A tyrosine stands out on the helical binding face of the target, the flagellar protein FliJ from Bacillaceae, with hydrophobic side chains and charged residues around it. The binder is an 88-residue minibinder. All structures and binding outcomes here come from computation, not from experiment.

Target sequence: MAGTAAFSRILHVRENEKKNAQKTYQKSIDIFEEVATQLYSLLRKKETAEQSYEEYLQQTIPIDKIRGQLTYIEKLNHQIVELQRDVQKARNEMDANHERLNNAHVEVKKFEKIMEHRQEKSREMTKKHENESMDNISIQQYLSRKPGD

Starting binder sequence: MSERDRRLFRLLRRARRRLLFIFPASGAGSAPAEEALAIVDELLERVARGDSGDPREDRELERAARRVARSDNADEALAILRAFPRSQ

A model of the two together, with the target as the first chain:
């Protein structure tokens, strides 16, 4: 009985660890979606800026405006490179948290099997004790008969 | 937003997340994934506005969104999504 209470506490801890790993994994998916969406938006902005630059070259446009557009495109390129690193980091974190969740799940299942096995052994020991008691009764009944003269 | 619209929005969000997962390997590299993302974004906006189609079109869209959410292939996802009309 004391052992059962201790194992129940341990199972509860393992289930909470799995629950927390689930929450962390979901948060990392949300983070990945956020940074990937930002990257997609910047790539579209860069595409638009490059199209505008090509249009400026076909028109009579002040050189200051052309230089401003090139500066803007270079700024977008720098931001895109940094954001690509953030996306890879977020993907790596999401993959790591997925593995942690899988491991937490396995630990819950391992411990559930250990508890089931211990409970089965306890029932088997009780059953063995009952059978030995019955066997002793049968032996005693046989031995209580008088030996033949 | 109706219960059907909420379900559609949720399924399209899942599909969008999958496409984003496929897409980031290269900023220059996946025109099919980029087009597929644009289609999903249009569909999300349409559902958010309440401009849902008839029940048959919505069921077909639900099935398509589920297929895209399970896809490993941007070309396959794009082919599935191109079957749906786009707003202008």
């Amino acid at each position: 009985m004391a052992g059962t209470a201790a194992f129940s506490r341990i199972l509860h801890v393992r289930e909470n660890e799995k629950k927390n790993a689930q929450k962390t994994y979901q948060k990392s998916i949300d983070i990945f979606e956020e940074v990937a969406t930002q990257l997609y938006s910047l790539l579209r902005k860069k595409e638009t800026a490059e199209q505008s630059y090509e249009e400026y070259l076909q028109q009579t446009i002040p050189i200051d405006k052309i230089r401003g557009q090139l500066t803007y495109i270079e700024k977008l390129n720098h931001q895109i490179v940094e954001l690509q690193r953030d996306v890879q980091k977020a993907r790596n974190e999401m993959d790591a948290n997925h593995e942690r969740l899988n491991n937490a799940h396995v630990e819950v299942k391992k411990f559930e099997k250990i508890m089931e096995h211990r409970q089965e052994k306890s029932r088997e020991m009780t059953k063995k004790h009952e059978n030995e008691s019955m066997d002793n009764i049968s032996i005693q009944q046989y031995l209580s008969r008088k030996p033949g003269d | 937003m109706s219960e059907r619209d909420r379900r559609l929005f949720r399924l399209l969000r899942r599909a969008r997340r999958r496409l984003l997962f496929i897409f980031p390997a290269s900023g220059a590299g996946s025109a099919p994934a980029e087009e597929a993302l644009a289609i999903v974004d249009e569909l999300l906006e349409r559902v958010a506005r309440g401009d849902s189609g008839d029940p048959r079109e919505d069921r077909e869209l639900e099935r398509a969104a589920r297929r895209v959410a399970r896809s490993d292939n941007a070309d396959e996802a794009l082919a599935i999504l191109r079957a749906f009309p786009r707003s202008q």

That tyrosine is target Y40, and binder F23 and L37 initially pack against it. Along binder helix 1, R13, R16 and R17 form salt bridges with target E33, while L20, F21 and P24 meet target A36, F32 and V87, respectively. Each variant is built on and compared with the incumbent, the best design so far. All mutations are in the binder.

## Variant 1

R16Y+L37I is predicted to be very harmful, and the variant has no reliable pose. In the incumbent, R16 on helix 1 pairs with target E33 and hydrogen-bonds to target T37, while L37 on helix 2 packs against target Y40. Tyrosine removes a positive charge, whereas isoleucine preserves hydrophobicity. Position 16 is the likelier cause, though the effects are not separated.

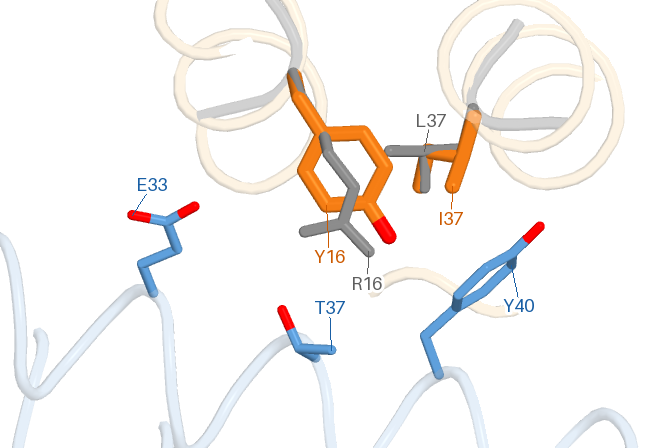
R16Y+L37I overlaid on the earlier pose near target E33, T37 and Y40, with old side chains gray, new ones orange and target residues blue. Dashes in these pictures mark polar contacts in a single prediction; only those that persist from model to model count as bonds in the text.

## Variant 2

For R13I+F23Y, both on helix 1, the prediction is severe harm, with no dependable placement on the target. Isoleucine cannot reproduce the salt bridge from R13 to target E33. Tyrosine adds a hydroxyl to the ring that lay against target Y40 and L43. Either could be responsible.

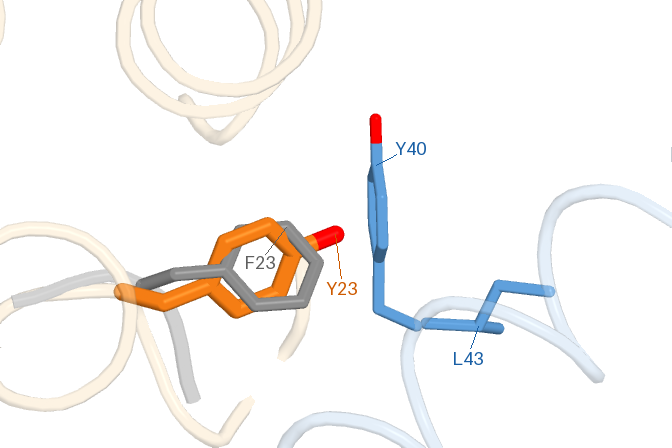
F23Y overlaid on the earlier pose beside target Y40 and L43.

## Variant 3

F21L+P24V is predicted to be helpful and becomes the incumbent. L21 keeps the packing against target F32 and R91, but gives up the phenylalanine's contact with M94 and backbone hydrogen bond to R91. V24 meets target V87 as proline did, and binder R17 loses its salt bridge to target E33.

These contacts do not explain the gain. One possibility is that valine, which restores the backbone NH missing in proline, steadies this end of helix 1.

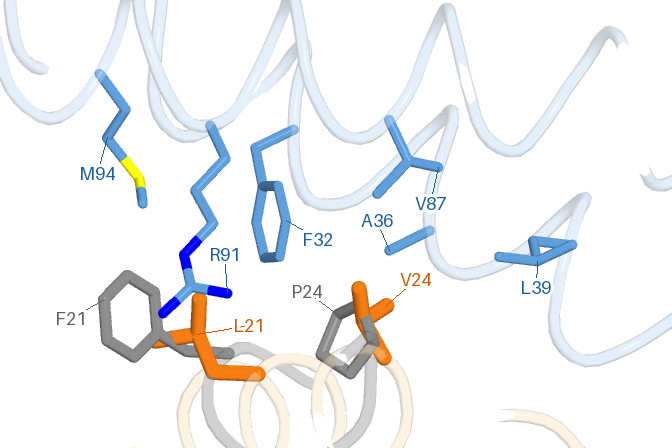
F21L+P24V with target F32, A36, L39, V87, R91 and M94.

## Variant 4

L20V+A28P is expected to do great harm, and no convincing complex emerges. L20 on helix 1 had packed against target A36, and A28 in the following loop against target L43. Valine has less reach than leucine and favors helices less, while proline restricts the loop backbone. Either may disturb the fit.

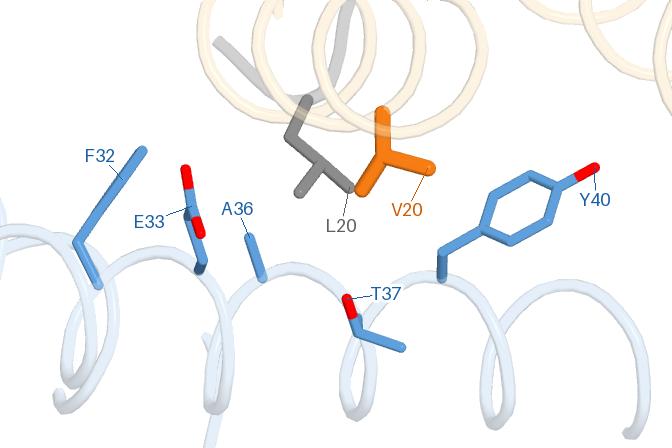
L20V among target F32, E33, A36, T37 and Y40.

## Variant 5

With R13A+L37E, the predicted effect is strongly harmful and the pose is uncertain. Alanine removes the salt bridge from position 13 to target E33. Glutamate puts a charge where L37 covered target Y40, and burying an unpaired carboxylate is generally costly.

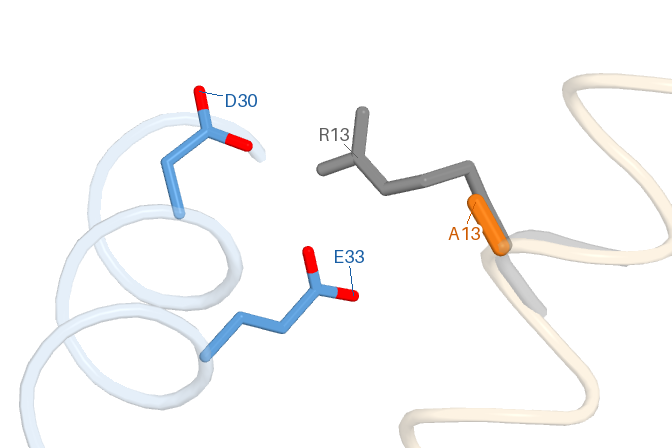
R13A overlaid on the earlier pose near target D30 and E33.

## Variant 6

F23L+E34K proves helpful in the prediction, and both mutations are carried forward. L23 preserves packing against target Y40 and L43. On helix 2, E34 had touched Y40 while lying close to the like-charged target E47. K34 forms a salt bridge with E47, packs against Y40, L43 and E47, and makes a backbone hydrogen bond with Y40.

Further backbone hydrogen bonds appear from binder G27 to target Q84 and from binder A38 to target Y40. Turning repulsion into attraction is a plausible source of the gain, although F23L may contribute.

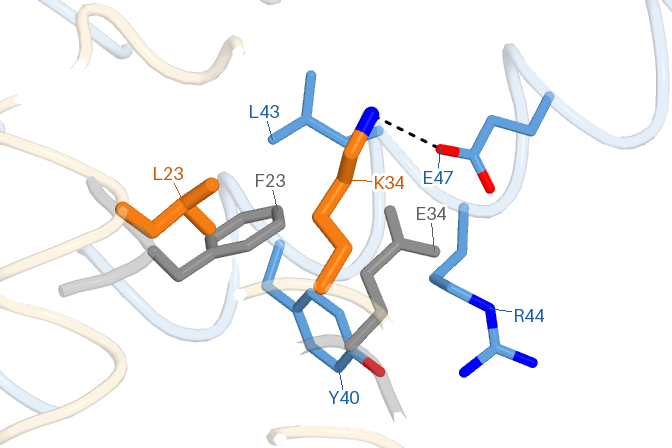
F23L+E34K with target Y40, L43, R44 and E47.

## Variant 7

L20V+K34N is predicted to be highly harmful, leaving the binder without a trustworthy pose. L20, which now packs against target F32 as well as A36, is shortened again. Asparagine is neutral and shorter than lysine, so it cannot maintain the salt bridge to target E47. Both changes plausibly weaken the modelled interface.

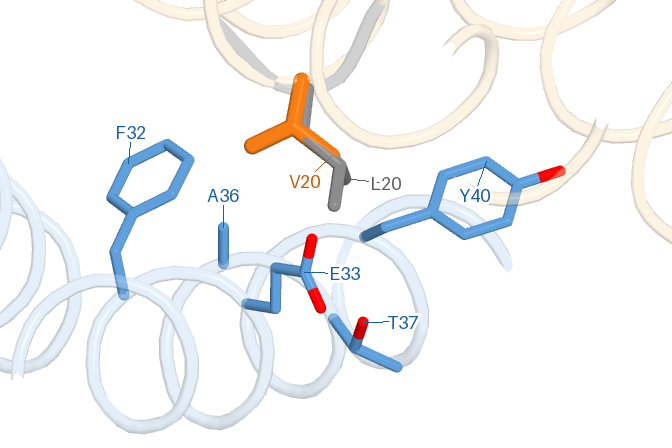
L20V overlaid on the earlier pose among target F32, E33, A36, T37 and Y40.

## Variant 8

R16E+K34R brings large predicted harm. E16 loses the hydrogen bond to target T37 and finds no lasting contact, perhaps because its charge is unwelcome near target E33. R34 stays positive but only grazes target Y40, L43 and E47, without the lysine's salt bridge. Binder L20 also leaves target F32. Keeping the charge at position 34 does not ensure the same contacts.

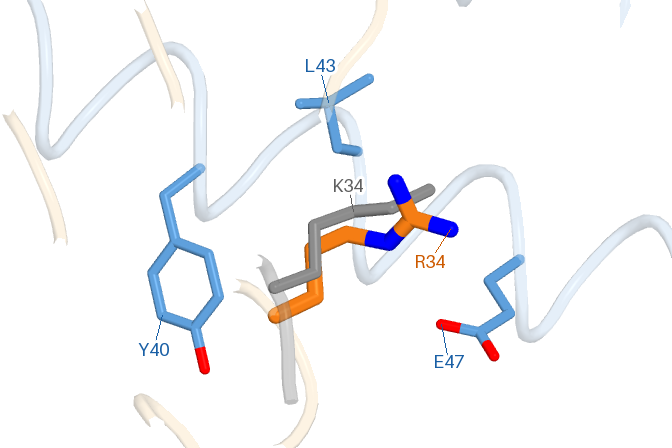
K34R beside target Y40, L43 and E47.

## Variant 9

L20E+K34W is computed to be very harmful, and its position on the target is unresolved. Glutamate places a negative charge where L20 met the nonpolar target residues F32 and A36. Tryptophan replaces the flexible lysine beside target Y40 with a bulky ring that cannot form a salt bridge to E47. Both seem poorly matched to their surroundings.

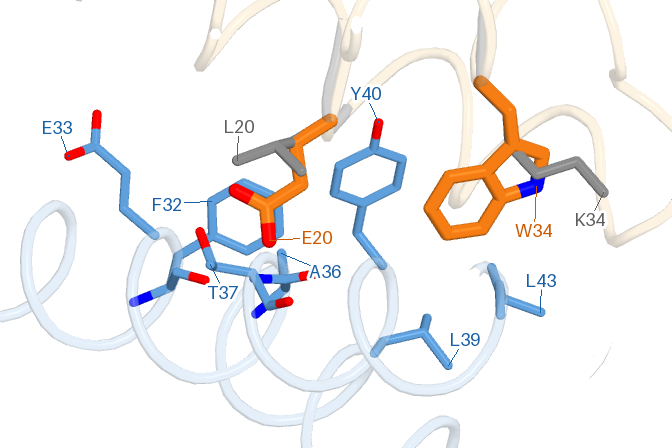
L20E+K34W overlaid on the earlier pose with target F32, E33, A36, T37, L39, Y40 and L43.

## Variant 10

L21F+L23M is predicted to be harmless, with no clear gain, so the incumbent stays. F21 keeps target F32 and exchanges R91 for M94. M23 retains target Y40 and L43 and also reaches L39. Meanwhile, binder L20 loses target F32, and binder G27 loses its hydrogen bond to target Q84. The gains and losses may roughly cancel.

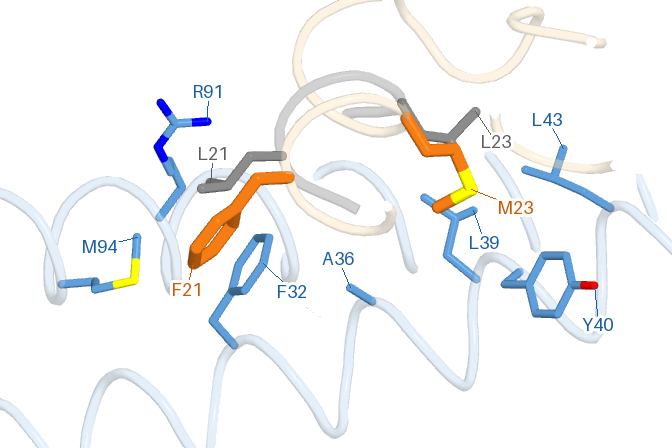
L21F+L23M with target F32, A36, L39, Y40, L43, R91 and M94.

## Variant 11

R13K+L23E comes out as severely harmful in the prediction, with no credible pose. Lysine keeps the charge that R13 offered target E33, but has less reach and fewer hydrogen-bond donors. Glutamate brings a carboxylate to the hydrophobic contact with target Y40 and L43. L23E is the more drastic change, but R13K cannot be cleared.

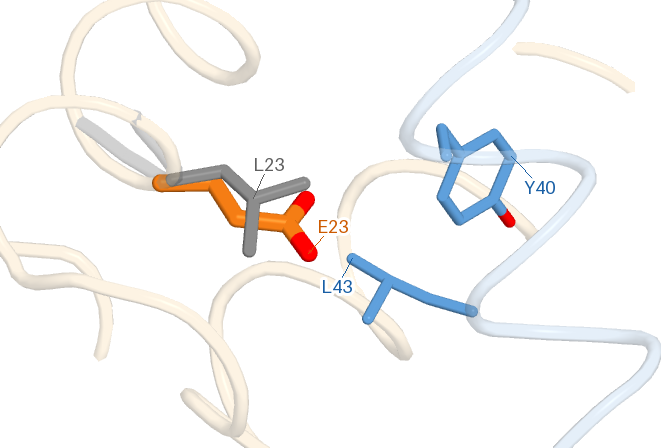
L23E overlaid on the earlier pose beside target Y40 and L43.

## Variant 12

For L23I+L37W, the expected harm is large. I23 keeps target Y40 but loses L43, and W37 makes no sustained contact where leucine had packed against Y40. Binder L20 gains Y40, while binder R16, V24 and G27 lose target T37, V87 and Q84, respectively. Such scattered changes suggest that the binder shifts, perhaps because of isoleucine's branching or tryptophan's bulk.

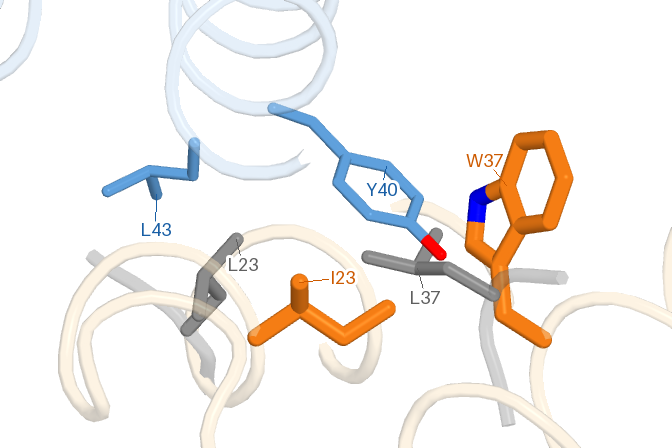
L23I+L37W with target Y40 and L43.

## Variant 13

R16K+R56E is predicted to be harmful, though less so than the earlier setbacks. K16 only brushes target T37, to which arginine hydrogen-bonded, and binder G27 loses its bond to target Q84. Position 56 on helix 3 has no persistent target contact with either residue. The shorter side chain at 16 is the more direct explanation, but an indirect effect of R56E remains possible.

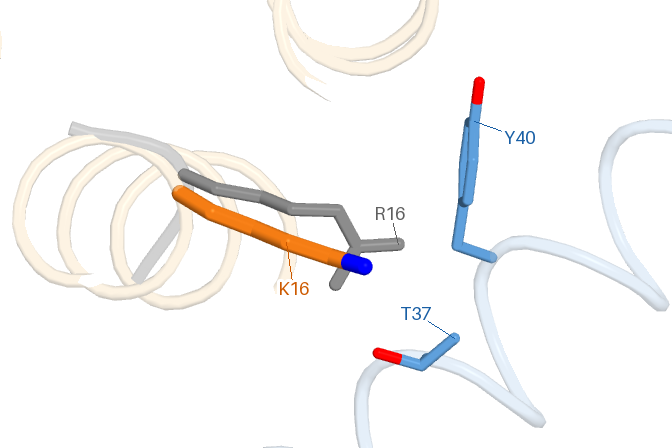
R16K near target T37 and Y40.

## Variant 14

L20K+L23I is strongly harmful by prediction and yields no reliable complex. Lysine introduces a charge where L20 packed against target F32 and A36. Isoleucine changes the shape of the side chain facing target Y40 and L43. Positive charge fares no better than negative at position 20, consistent with a need for nonpolar packing, though neither is tested alone.

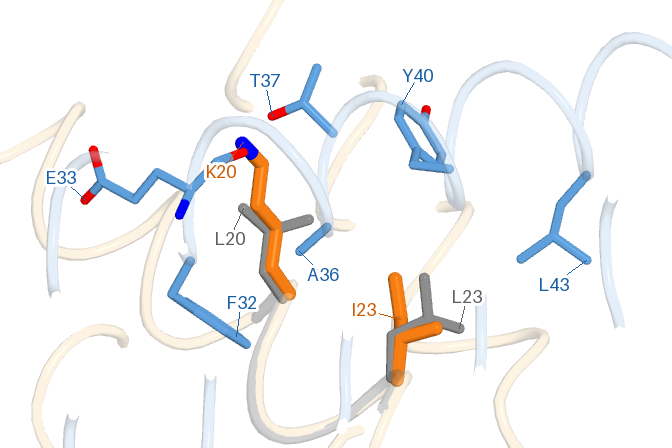
L20K+L23I overlaid on the earlier pose with target F32, E33, A36, T37, Y40 and L43.

## Variant 15

R13L+V24I is predicted to do substantial harm. L13 loses the salt bridge to target E33 and makes no stable contact. I24 keeps the valine's packing against target F32 and V87 and adds L39, but binder L20 loses F32 and binder K34 loses its backbone hydrogen bond with target Y40. The missing salt bridge may outweigh the added packing, or the larger isoleucine may displace its neighbors.

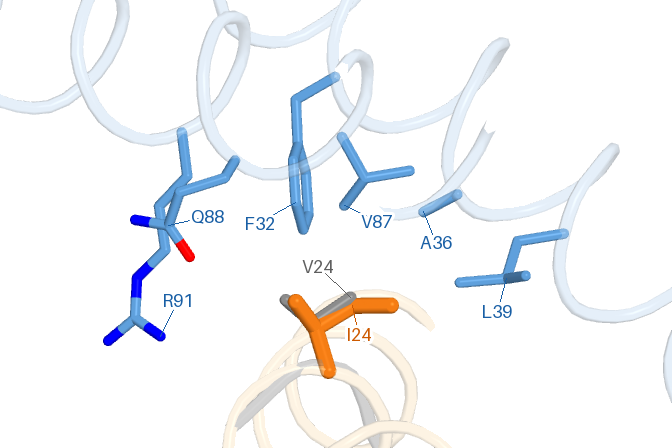
V24I with target F32, A36, L39, V87, Q88 and R91.

## Variant 16

A28G+L37I is helpful according to the prediction and becomes the incumbent. Where A28 packed against target L43, G28 only skims L43 and Q84. I37 packs against target Y40 as leucine did. The contacts offer no clear explanation, though glycine may let the loop relax. The presence of L37I here also suggests that R16Y caused the harm in variant 1, albeit in a different background.

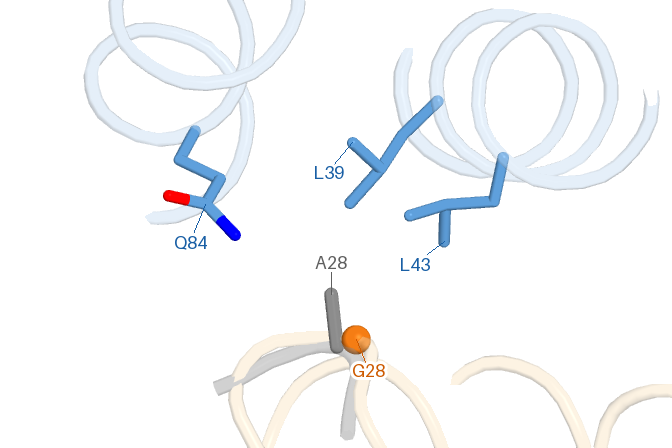
A28G near target L39, L43 and Q84.

## Variant 17

E3P+I22M is expected to be harmless but brings no advantage, and is not retained. Neither helix 1 position contacts the target consistently, before or after mutation. Proline is often tolerated in the first turn of a helix, and methionine preserves the hydrophobic character of position 22.

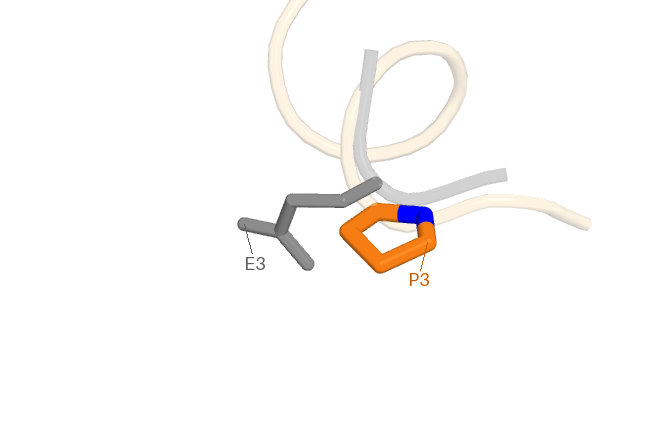
E3P, with no target residue close enough to be drawn.

## Variant 18

With E3P+A38G, the predicted effect is harmless, and the incumbent is unchanged. Position 3 again makes no lasting target contact. On helix 2, G38 keeps the backbone hydrogen bond that A38 made with target Y40, suggesting that this interaction does not need the alanine's methyl group.

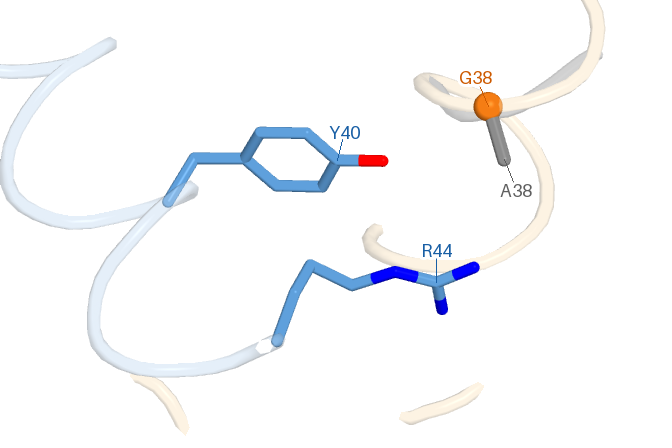
A38G near target Y40 and R44.

## Final design

The best design is variant 16, which carries F21L+F23L+P24V+A28G+E34K+L37I relative to the start. Its predicted binding is far better than that of the starting design, and its modelled interface is confident.

Final binder sequence: MSERDRRLFRLLRRARRRLLLILVASGGGSAPAKEAIAIVDELLERVARGDSGDPREDRELERAARRVARSDNADEALAILRAFPRSQ

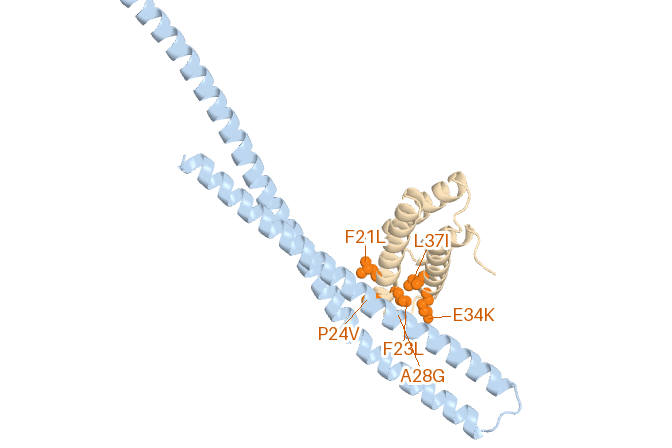
The whole final complex, with the target pale blue, the binder pale orange and side chains that differ from the start as orange spheres.

## What the target favors

The predictions favor a hydrophobic center with complementary charges on either side. In the center, binder L20 covers target F32 and A36, L21 meets F32 and R91, and V24 meets F32 and V87. Binder L23 packs against target Y40 and L43, and I37 also rests on Y40. Medium-sized aliphatic residues suit these positions, although phenylalanine at 21 together with methionine at 23 is tolerated.

On one side, arginines are favored at binder positions 13 and 17, which form salt bridges with target E33 in the final model, and at 16, which hydrogen-bonds to target T37. On the other, lysine at 34 lies against target Y40 and pairs with E47. Backbone hydrogen bonds link binder G27 to target Q84 and binder A38 to target Y40, and glycine is the preferred residue among those tried at loop position 28.

The predictions argue against charges at binder positions 20, 23 and 37, an acidic residue facing target E47, tryptophan at 34 or 37, and proline at 28. Even conservative replacements such as R13K, R16K, K34R, L20V and L23I appear only in variants predicted to be harmful, suggesting that reach and shape matter alongside chemical class. Because every variant changes two residues, these preferences at single positions remain inferences.